Biochemist: An arginine on one of the target's helices faces several binder side chains at once. What protein does it belong to?

Structural biologist: Bacterial large ribosomal subunit protein uL11, paired here with a nanobody. Every structure and outcome is a computer prediction, unconfirmed by experiment.

Biochemist: So the target is: MAKHIIAVRRLILNAGKATPAYPVGPILGTYGINLGIFVKDYNAQTAALAGYEVPVEVTIYTDRSFTMRVLQPTVASLLRHAAGIKKGASEPGRQKAGRITREQLRHIAERKMAEFSVIDLAGAEKVVAGTASSMGIEITN

And the starting nanobody, numbered sequentially rather than by an antibody scheme, is: QVQLQESGGGLVQAGGSLRLSCAVSGIPVDSLDFYWYRQAPGKQRELVAIINKDGKAVYADSAKGRFTISRDNTKNTVYLQMDNLKPEDTAVYYCNAELYVLEYWGQGTQVTVSS

The two are predicted to dock like this:
């Protein structure tokens, strides 16, 4: 019997630090997949990405098996890293002192184009710039 | 120890074709996102084409309809087929690969299109 997809779910987790607790348990637990295997696999695949928020797309099948696709870190995580801002740390100049260059902005936009196969670099740049602005990150040249 | 080596550049007449190669060592090519960039003298480096690890291709406007990016997993190589070349395509072409946030660059190959 061929298996069929019953769900596709997307989660954003801290790289290397997934647990069966929230949000994994509530979102994926209803499908009866092995959460221990999922967490172990996610943490193994994202081990080198510590400090980033890394989305994963989970495809769940009728036999309760699953596949996963680890995506690029979130735009916010990429921007935070590029600007030198650490999440949760006490930062001198926490009041919007972070800066990135236009070139760094374009670079991040180009990497997100690869992930989603979008063809509009200008649009991708606008989205990334909007996220930088909402985080208080200054764009310089 | 991931290394990228470009080849296939050279001199070609306008309207001609070239196929650039980016040979990958140290990692399977289908685990990486690949980018072709180019830089003409005095100009900013620009994106030409992308092939992601799923095999999906994206093209800059300047490349659409003329260039094709592809990948051969058995030869561990990424290609850029460039057709109907124009003098404005003259540049150094670079392959670039990304494993999540780790980036690898080739040394570049010169493409010169004469009119």
């Amino acid at each position: 019997m061929a298996k069929h997809i019953i769900a596709v779910r997307r989660l954003i987790l801290n790289a290397g630090k997934a647990t069966p607790a929230y949000p994994v348990g509530p979102i994926l637990g209803t499908y009866g997949i092995n959460l221990g295997i999922f967490v172990k696999d996610y943490n193994a695949q994202t081990a080198a990405l510590a400090g980033y928020e890394v989305p994963v797309e989970v495809t769940i099948y009728t036999d309760r098996s699953f596949t996963m696709r680890v995506l690029q870190p979130t735009v916010a995580s990429l921007l935070r890293h590029a600007a030198g801002i650490k999440k949760g740390a006490s930062e001198p100049g926490r009041q919007k002192a972070g800066r990135i260059t236009r070139e760094q902005l374009r670079h991040i936009a180009e990497r997100k184009m690869a992930e989603f196969s979008v063809i509009d670099l200008a649009g991708a740049e606008k989205v990334v710039a909007g996220t930088a602005s909402s985080m208080g990150i200054e764009i310089t040249n | 120890q991931v290394q990228l080596q470009e080849s296939g550049g050279g001199l070609v007449q306008a309207g001609g074709s070239l196929r650039l190669s980016c040979a990958v060592s140290g990692i399977p090519v289908d685990s990486l996102d690949f980018y072709w960039y180019r830089q003409a003298p005095g100009k900013q480096r620009e994106l030409v084409a992308i092939i992601n690890k799923d095999g999906k291709a994206v093209y800059a406007d300047s490349a659409k309809g003329r260039f094709t990016i592809s990948r051969d997993n058995t030869k561990n190589t990424v290609y850029l087929q460039m057709d109907n070349l124009k003098p404005e395509d003259t540049a150094v072409y670079y392959c670039n690969a990304e494993l999540y946030v780790l980036e690898y660059w080739g040394q570049g190959t010169q493409v010169t299109v004469s009119s």

Round one substitutes Asp33Thr, Val58Tyr and Asn96Asp in the binder. What do those positions touch?

Structural biologist: Asp33 in CDR1 rests on target Ala114, Val58 in CDR2 meets target Ser117 and Ile119, and Asn96 in CDR3 hydrogen-bonds to that target arginine, Arg111. The variant ranks far lower. It has no reliable pose, and blame cannot be assigned among the three.

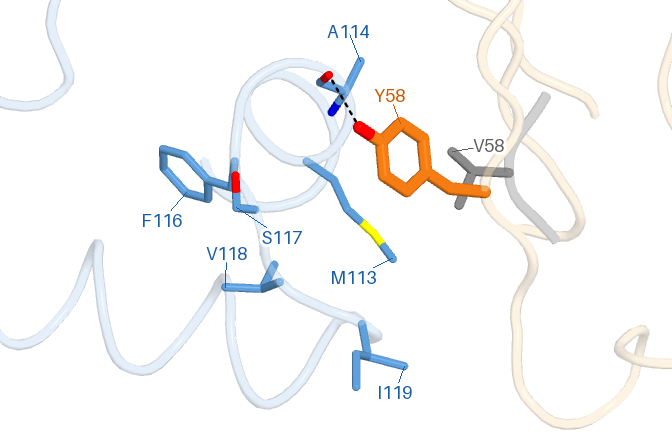
Val58Tyr near target Met113, Ser117 and Ile119, with the old side chain gray, the new one orange and target residues blue. In every panel, a dashed line is a polar contact in that particular model; some don't hold up in repeat predictions, and the text doesn't count them.

Biochemist: What about Val101Gly in CDR3?

Structural biologist: The valine nestles against target Leu49 and Tyr52. With glycine, the design is much less likely to bind, by the model, and cannot be placed confidently. Losing the side chain probably uncovers that hydrophobic patch and loosens the loop.

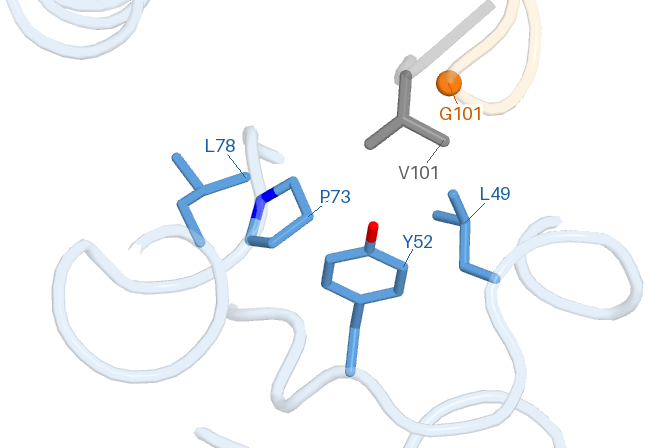
Val101Gly, laid onto the earlier pose, near target Leu49 and Tyr52.

Biochemist: And Asp33Glu, Tyr35Arg and Val101His?

Structural biologist: Tyr35 in CDR1 lies against target Arg111 and Ala114, and the other two have the contacts just described. This combination underperforms badly in silico, with no dependable pose. Arginine might repel Arg111, and histidine may be too polar for the patch, but neither is isolated.

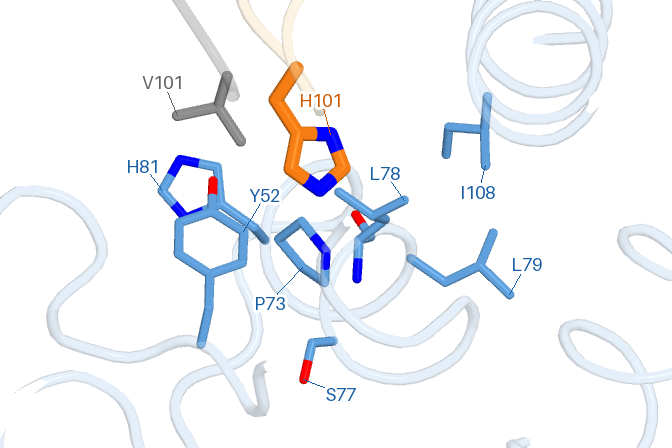
Val101His, laid onto the earlier pose, near target Tyr52, Pro73 and Leu78.

Biochemist: Round four brings Asp54Tyr, Lys56Asn and Asn96Trp.

Structural biologist: In CDR2, Asp54 forms a salt bridge with target Arg69 and Lys56 grazes target Ser117, while Asn96 bonds to Arg111. The result ranks far lower, and its placement is uncertain. Tryptophan could crowd Arg111, though the culprit is unresolved.

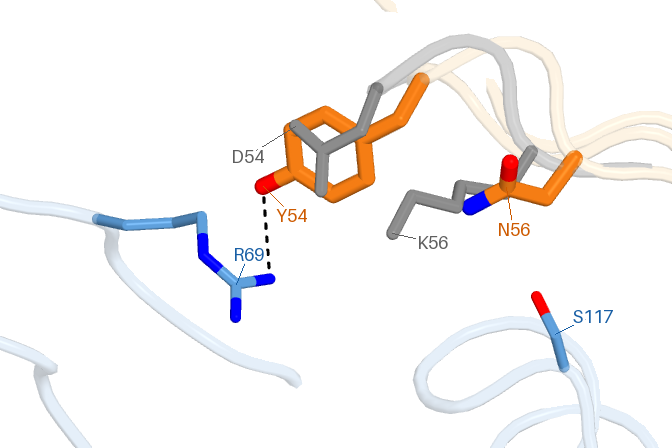
Asp54Tyr and Lys56Asn near target Arg69 and Ser117.

Biochemist: Suppose those CDR2 positions keep their charges, with Asp54Glu and Lys56Arg?

Structural biologist: Starting from the same Arg69 and Ser117 contacts, the design ranks about level, so the starting sequence remains the current lead. Glu54 only brushes target Arg69, and Arg56 skims target Phe116. Binder Val58 loses target Ser117, and binder Glu98 its hydrogen bond to target Gln72. These contacts appear to have some slack.

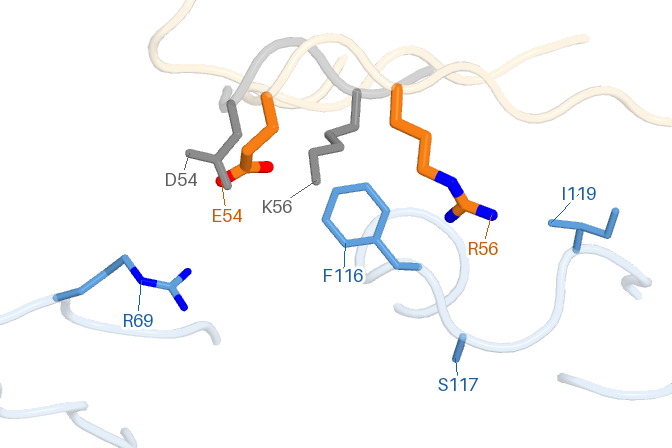
Lys56Arg and Asp54Glu near target Arg69, Phe116 and Ser117.

Biochemist: How does Tyr35Glu fare alone?

Structural biologist: It replaces the ring lying on target Arg111 and Ala114. The model finds binding far less likely and offers no convincing pose. Glutamate could pair with arginine, but it lacks a broad packing surface and may clash in charge with target Glu110.

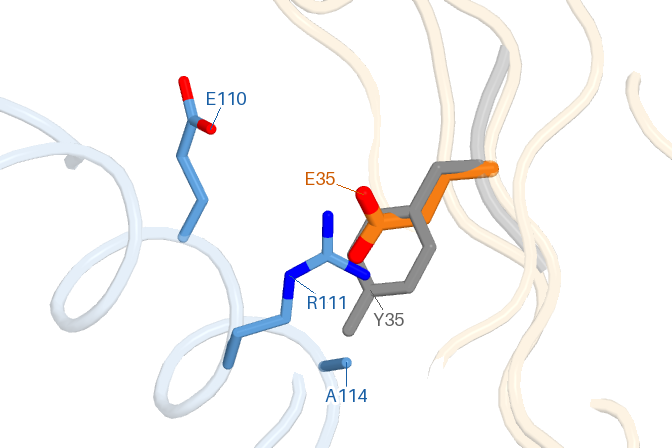
Tyr35Glu, laid onto the earlier pose, near target Glu110, Arg111 and Ala114.

Biochemist: Next come Tyr35Trp, Lys53Arg and Val58Ile.

Structural biologist: Tyr35 and Val58 still hold their starting contacts, and Lys53 in CDR2 just reaches target Val70. The trio outperforms the start in silico and becomes the current lead. Trp35 covers target Glu110, Arg111 and Ala114, hydrogen-bonding to Glu110's backbone. Arg53 bonds to target Val70's backbone, despite the like charge of target Arg69 nearby. Ile58 shifts onto target Met113, and binder Glu103 now leans on Arg111. Fuller packing and backbone bonds plausibly help, but the credit is shared.

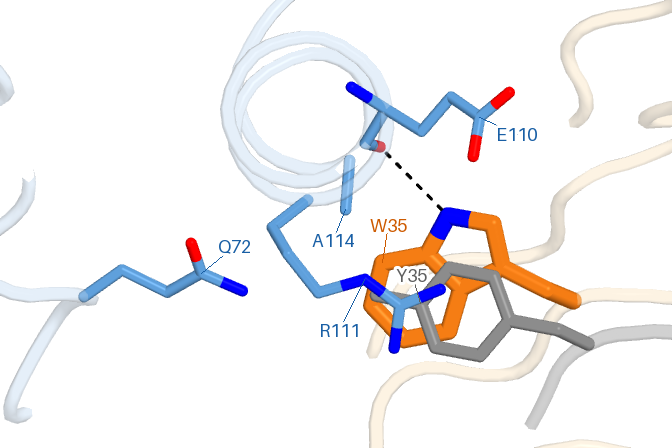
Tyr35Trp near target Glu110, Arg111 and Ala114.

Biochemist: What happens with Asn96Arg and Tyr100Asp?

Structural biologist: Asn96 bonds to target Arg111, and Tyr100 in CDR3 lies across target Leu49 and Val70. The pair ranks far below the current lead, without a trustworthy pose. Either change could hurt, since one brings positive charges together and the other puts a carboxylate on a greasy surface.

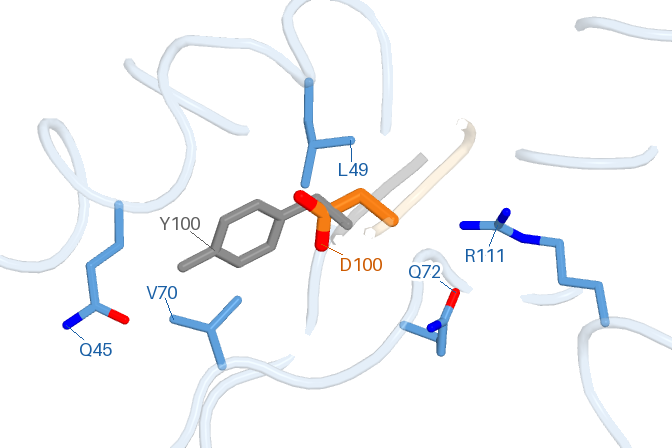
Tyr100Asp near target Leu49, Val70 and Gln72.

Biochemist: And Asp33Asn by itself?

Structural biologist: Asp33 sits against target Ala114. This variant is more likely to bind, by the model, and is carried forward. Asn33 keeps that contact, while binder Arg53 gains a salt bridge to target Glu115. Removing a negative charge near Glu115, with little change of shape, may be what helps.

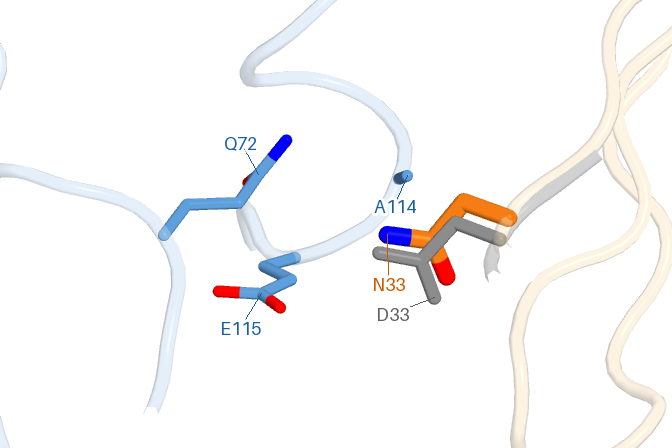
Asp33Asn near target Ala114 and Glu115.

Biochemist: Round ten pairs Ile50Ser with Glu98Asp.

Structural biologist: Ile50 in CDR2 presses on target Met113 and Ala114, and Glu98 in CDR3 hydrogen-bonds to target Gln72. The design underperforms heavily in silico, and no clear pose emerges. Both side chains get shorter, so either might fall out of reach.

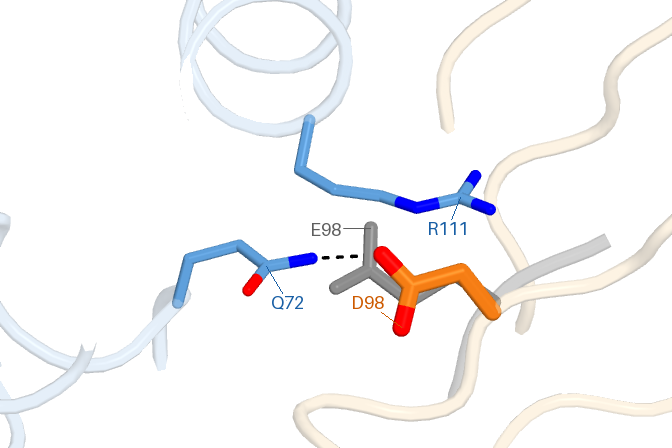
Glu98Asp near target Gln72 and Arg111.

Biochemist: What does Ile50Ala do alone?

Structural biologist: It trims the same side chain on target Met113 and Ala114. It ranks far lower, again with no settled pose. Alanine is still nonpolar, so bulk seems to matter here, which could also account for the serine result.

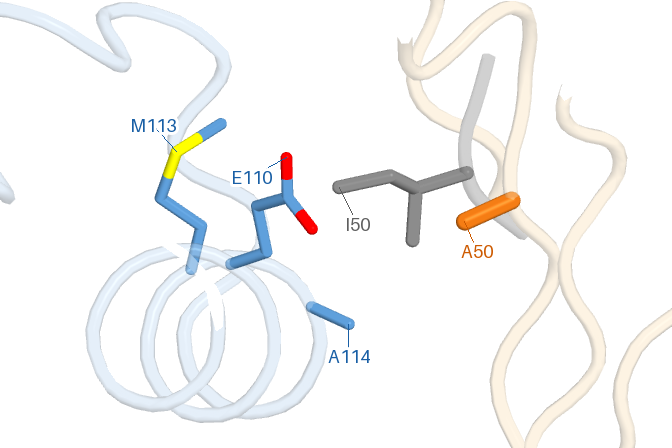
Ile50Ala near target Glu110, Met113 and Ala114.

Biochemist: How about Asp30Thr and Leu102Thr?

Structural biologist: Neither Asp30 in CDR1 nor Leu102 in CDR3 touches the target consistently. The variant ranks higher and takes over as the current lead. The threonines make no lasting contact either, so the interface does not explain the gain.

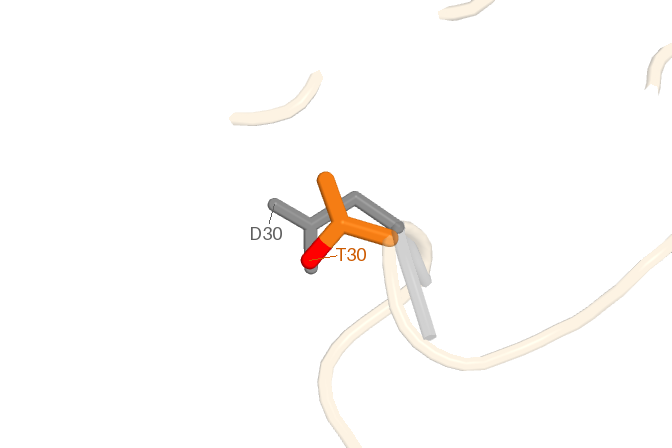
Asp30Thr, with no target residue close enough to be drawn.

Biochemist: Then Glu103Ser?

Structural biologist: Glu103 in CDR3 hydrogen-bonds to target His107 and lies along target Arg111, forming a salt bridge. With serine, binding is less likely, by the model. Ser103 hardly reaches Arg111, and binder Glu98 leaves target Gln72 to pair with the arginine instead. That apparently fails to replace a long acid serving both helix residues.

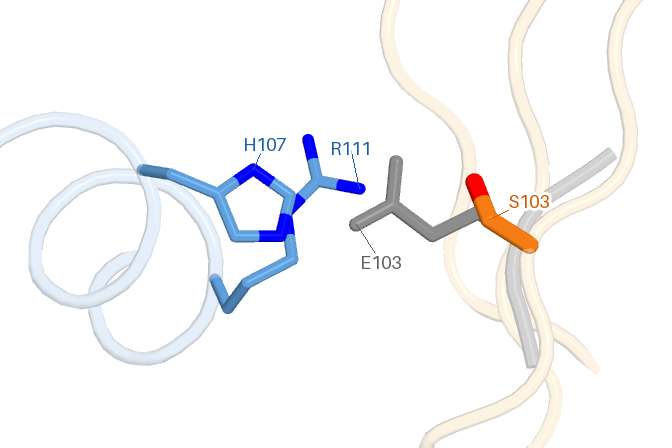
Glu103Ser near target His107 and Arg111.

Biochemist: What of Tyr100Trp, Val101Met and Glu103Asp?

Structural biologist: Tyr100 covers target Leu49 and Val70, Val101 meets target Leu49, Tyr52 and now Pro73, and Glu103 holds His107 and Arg111. The variant underperforms by a wide margin in silico. Yet the larger residues keep those contacts, and Met101 adds target Leu78. Asp103 retains only the salt bridge, and binder Trp35 stops packing on target Glu110. Those losses may contribute, but hardly explain so large a drop.

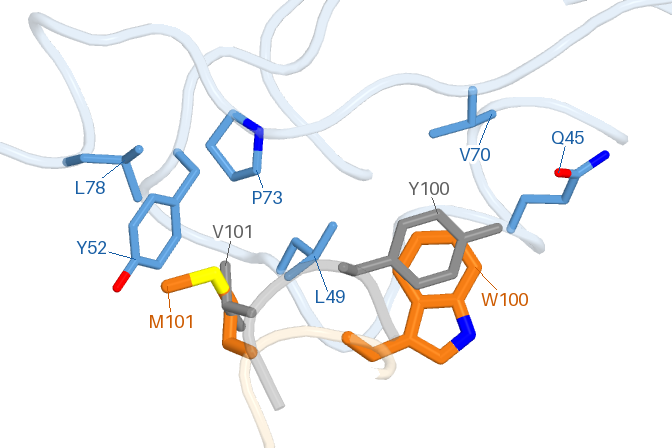
Val101Met and Tyr100Trp near target Leu49, Tyr52, Val70 and Leu78.

Biochemist: And Trp35Tyr, Asp54Glu and Tyr100Gly?

Structural biologist: Trp35 spans target Glu110, Arg111 and Ala114, Asp54 pairs with target Arg69, and Tyr100 covers Leu49 and Val70. This design ranks lower. Tyr35 holds only Arg111, through packing and a backbone hydrogen bond, and binder Glu98 also settles against that arginine. Glu54 keeps the salt bridge, while Gly100 scarcely meets Leu49. Reduced aromatic coverage at either position is a plausible cause.

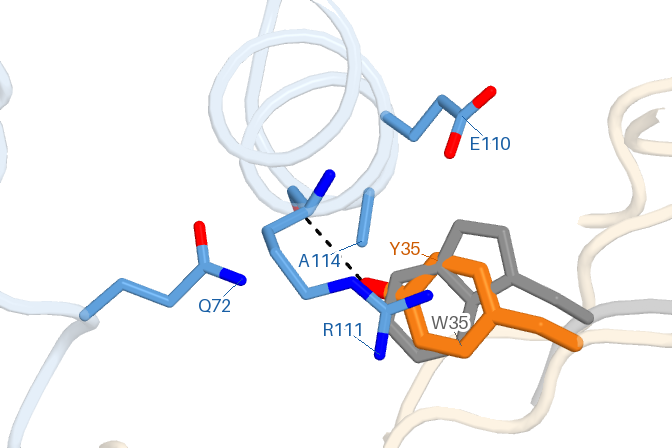
Trp35Tyr near target Glu110, Arg111 and Ala114.

Biochemist: What does Arg53Trp do?

Structural biologist: Arg53 bonds to target Val70's backbone and pairs with target Glu115, close to target Arg69. The substitution is far less likely to bind, by the model, and leaves the pose undetermined. The arginine's polar bonds probably outweigh its repulsion from Arg69, and a bulky indole may not fit.

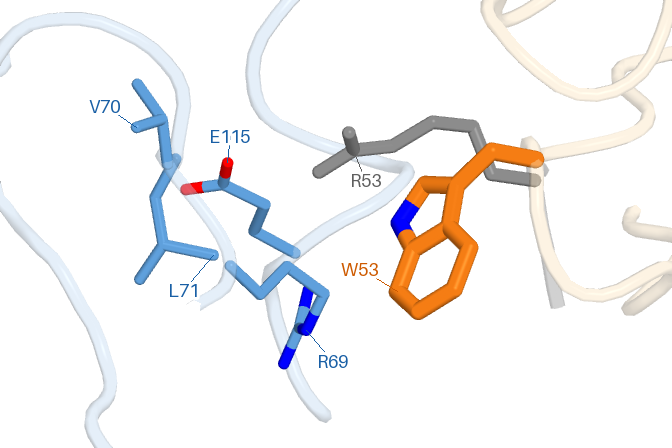
Arg53Trp near target Arg69, Val70 and Glu115.

Biochemist: Which design is best overall?

Structural biologist: The round twelve design, carrying Asp30Thr, Asp33Asn, Tyr35Trp, Lys53Arg, Val58Ile and Leu102Thr. It ranks far higher than the start, though its predicted interface is only moderately confident. Its sequence is: QVQLQESGGGLVQAGGSLRLSCAVSGIPVTSLNFWWYRQAPGKQRELVAIINRDGKAIYADSAKGRFTISRDNTKNTVYLQMDNLKPEDTAVYYCNAELYVTEYWGQGTQVTVSS

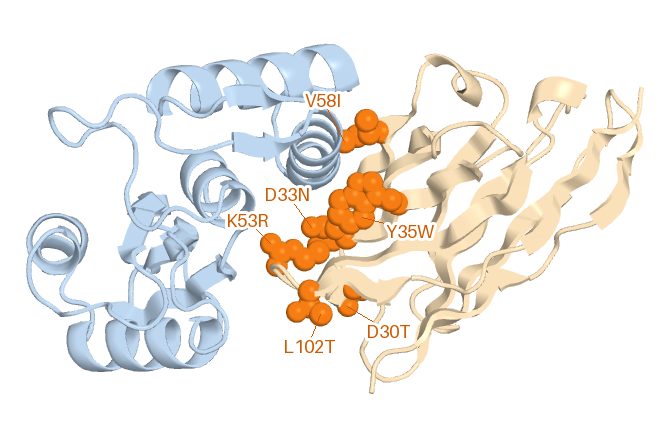
The final complex, with the target pale blue, the binder pale orange and side chains that differ from the start as orange spheres.

Biochemist: So what does this target want from a binder?

Structural biologist: The predictions favor close packing on the helix from target Glu110 to Ala114, using an aromatic at binder position 35, tryptophan in the best design, and hydrophobic bulk at 50. Target Arg111 is met by polar partners: binder Glu103, Asn96 and framework Tyr37, the last two never tested alone. The target patch around Leu49, Tyr52 and Val70 suits binder Val101 and probably Tyr100. Near target Glu115, the predictions favor neutral asparagine at binder position 33 and arginine at 53.

They disfavor shrinking binder positions 50, 101 or 103, an acid at 35, and tryptophan at 53. Extra bulk is no guarantee either, since the variant with larger residues at 100 and 101, alongside a shorter acid at 103, ranks far lower.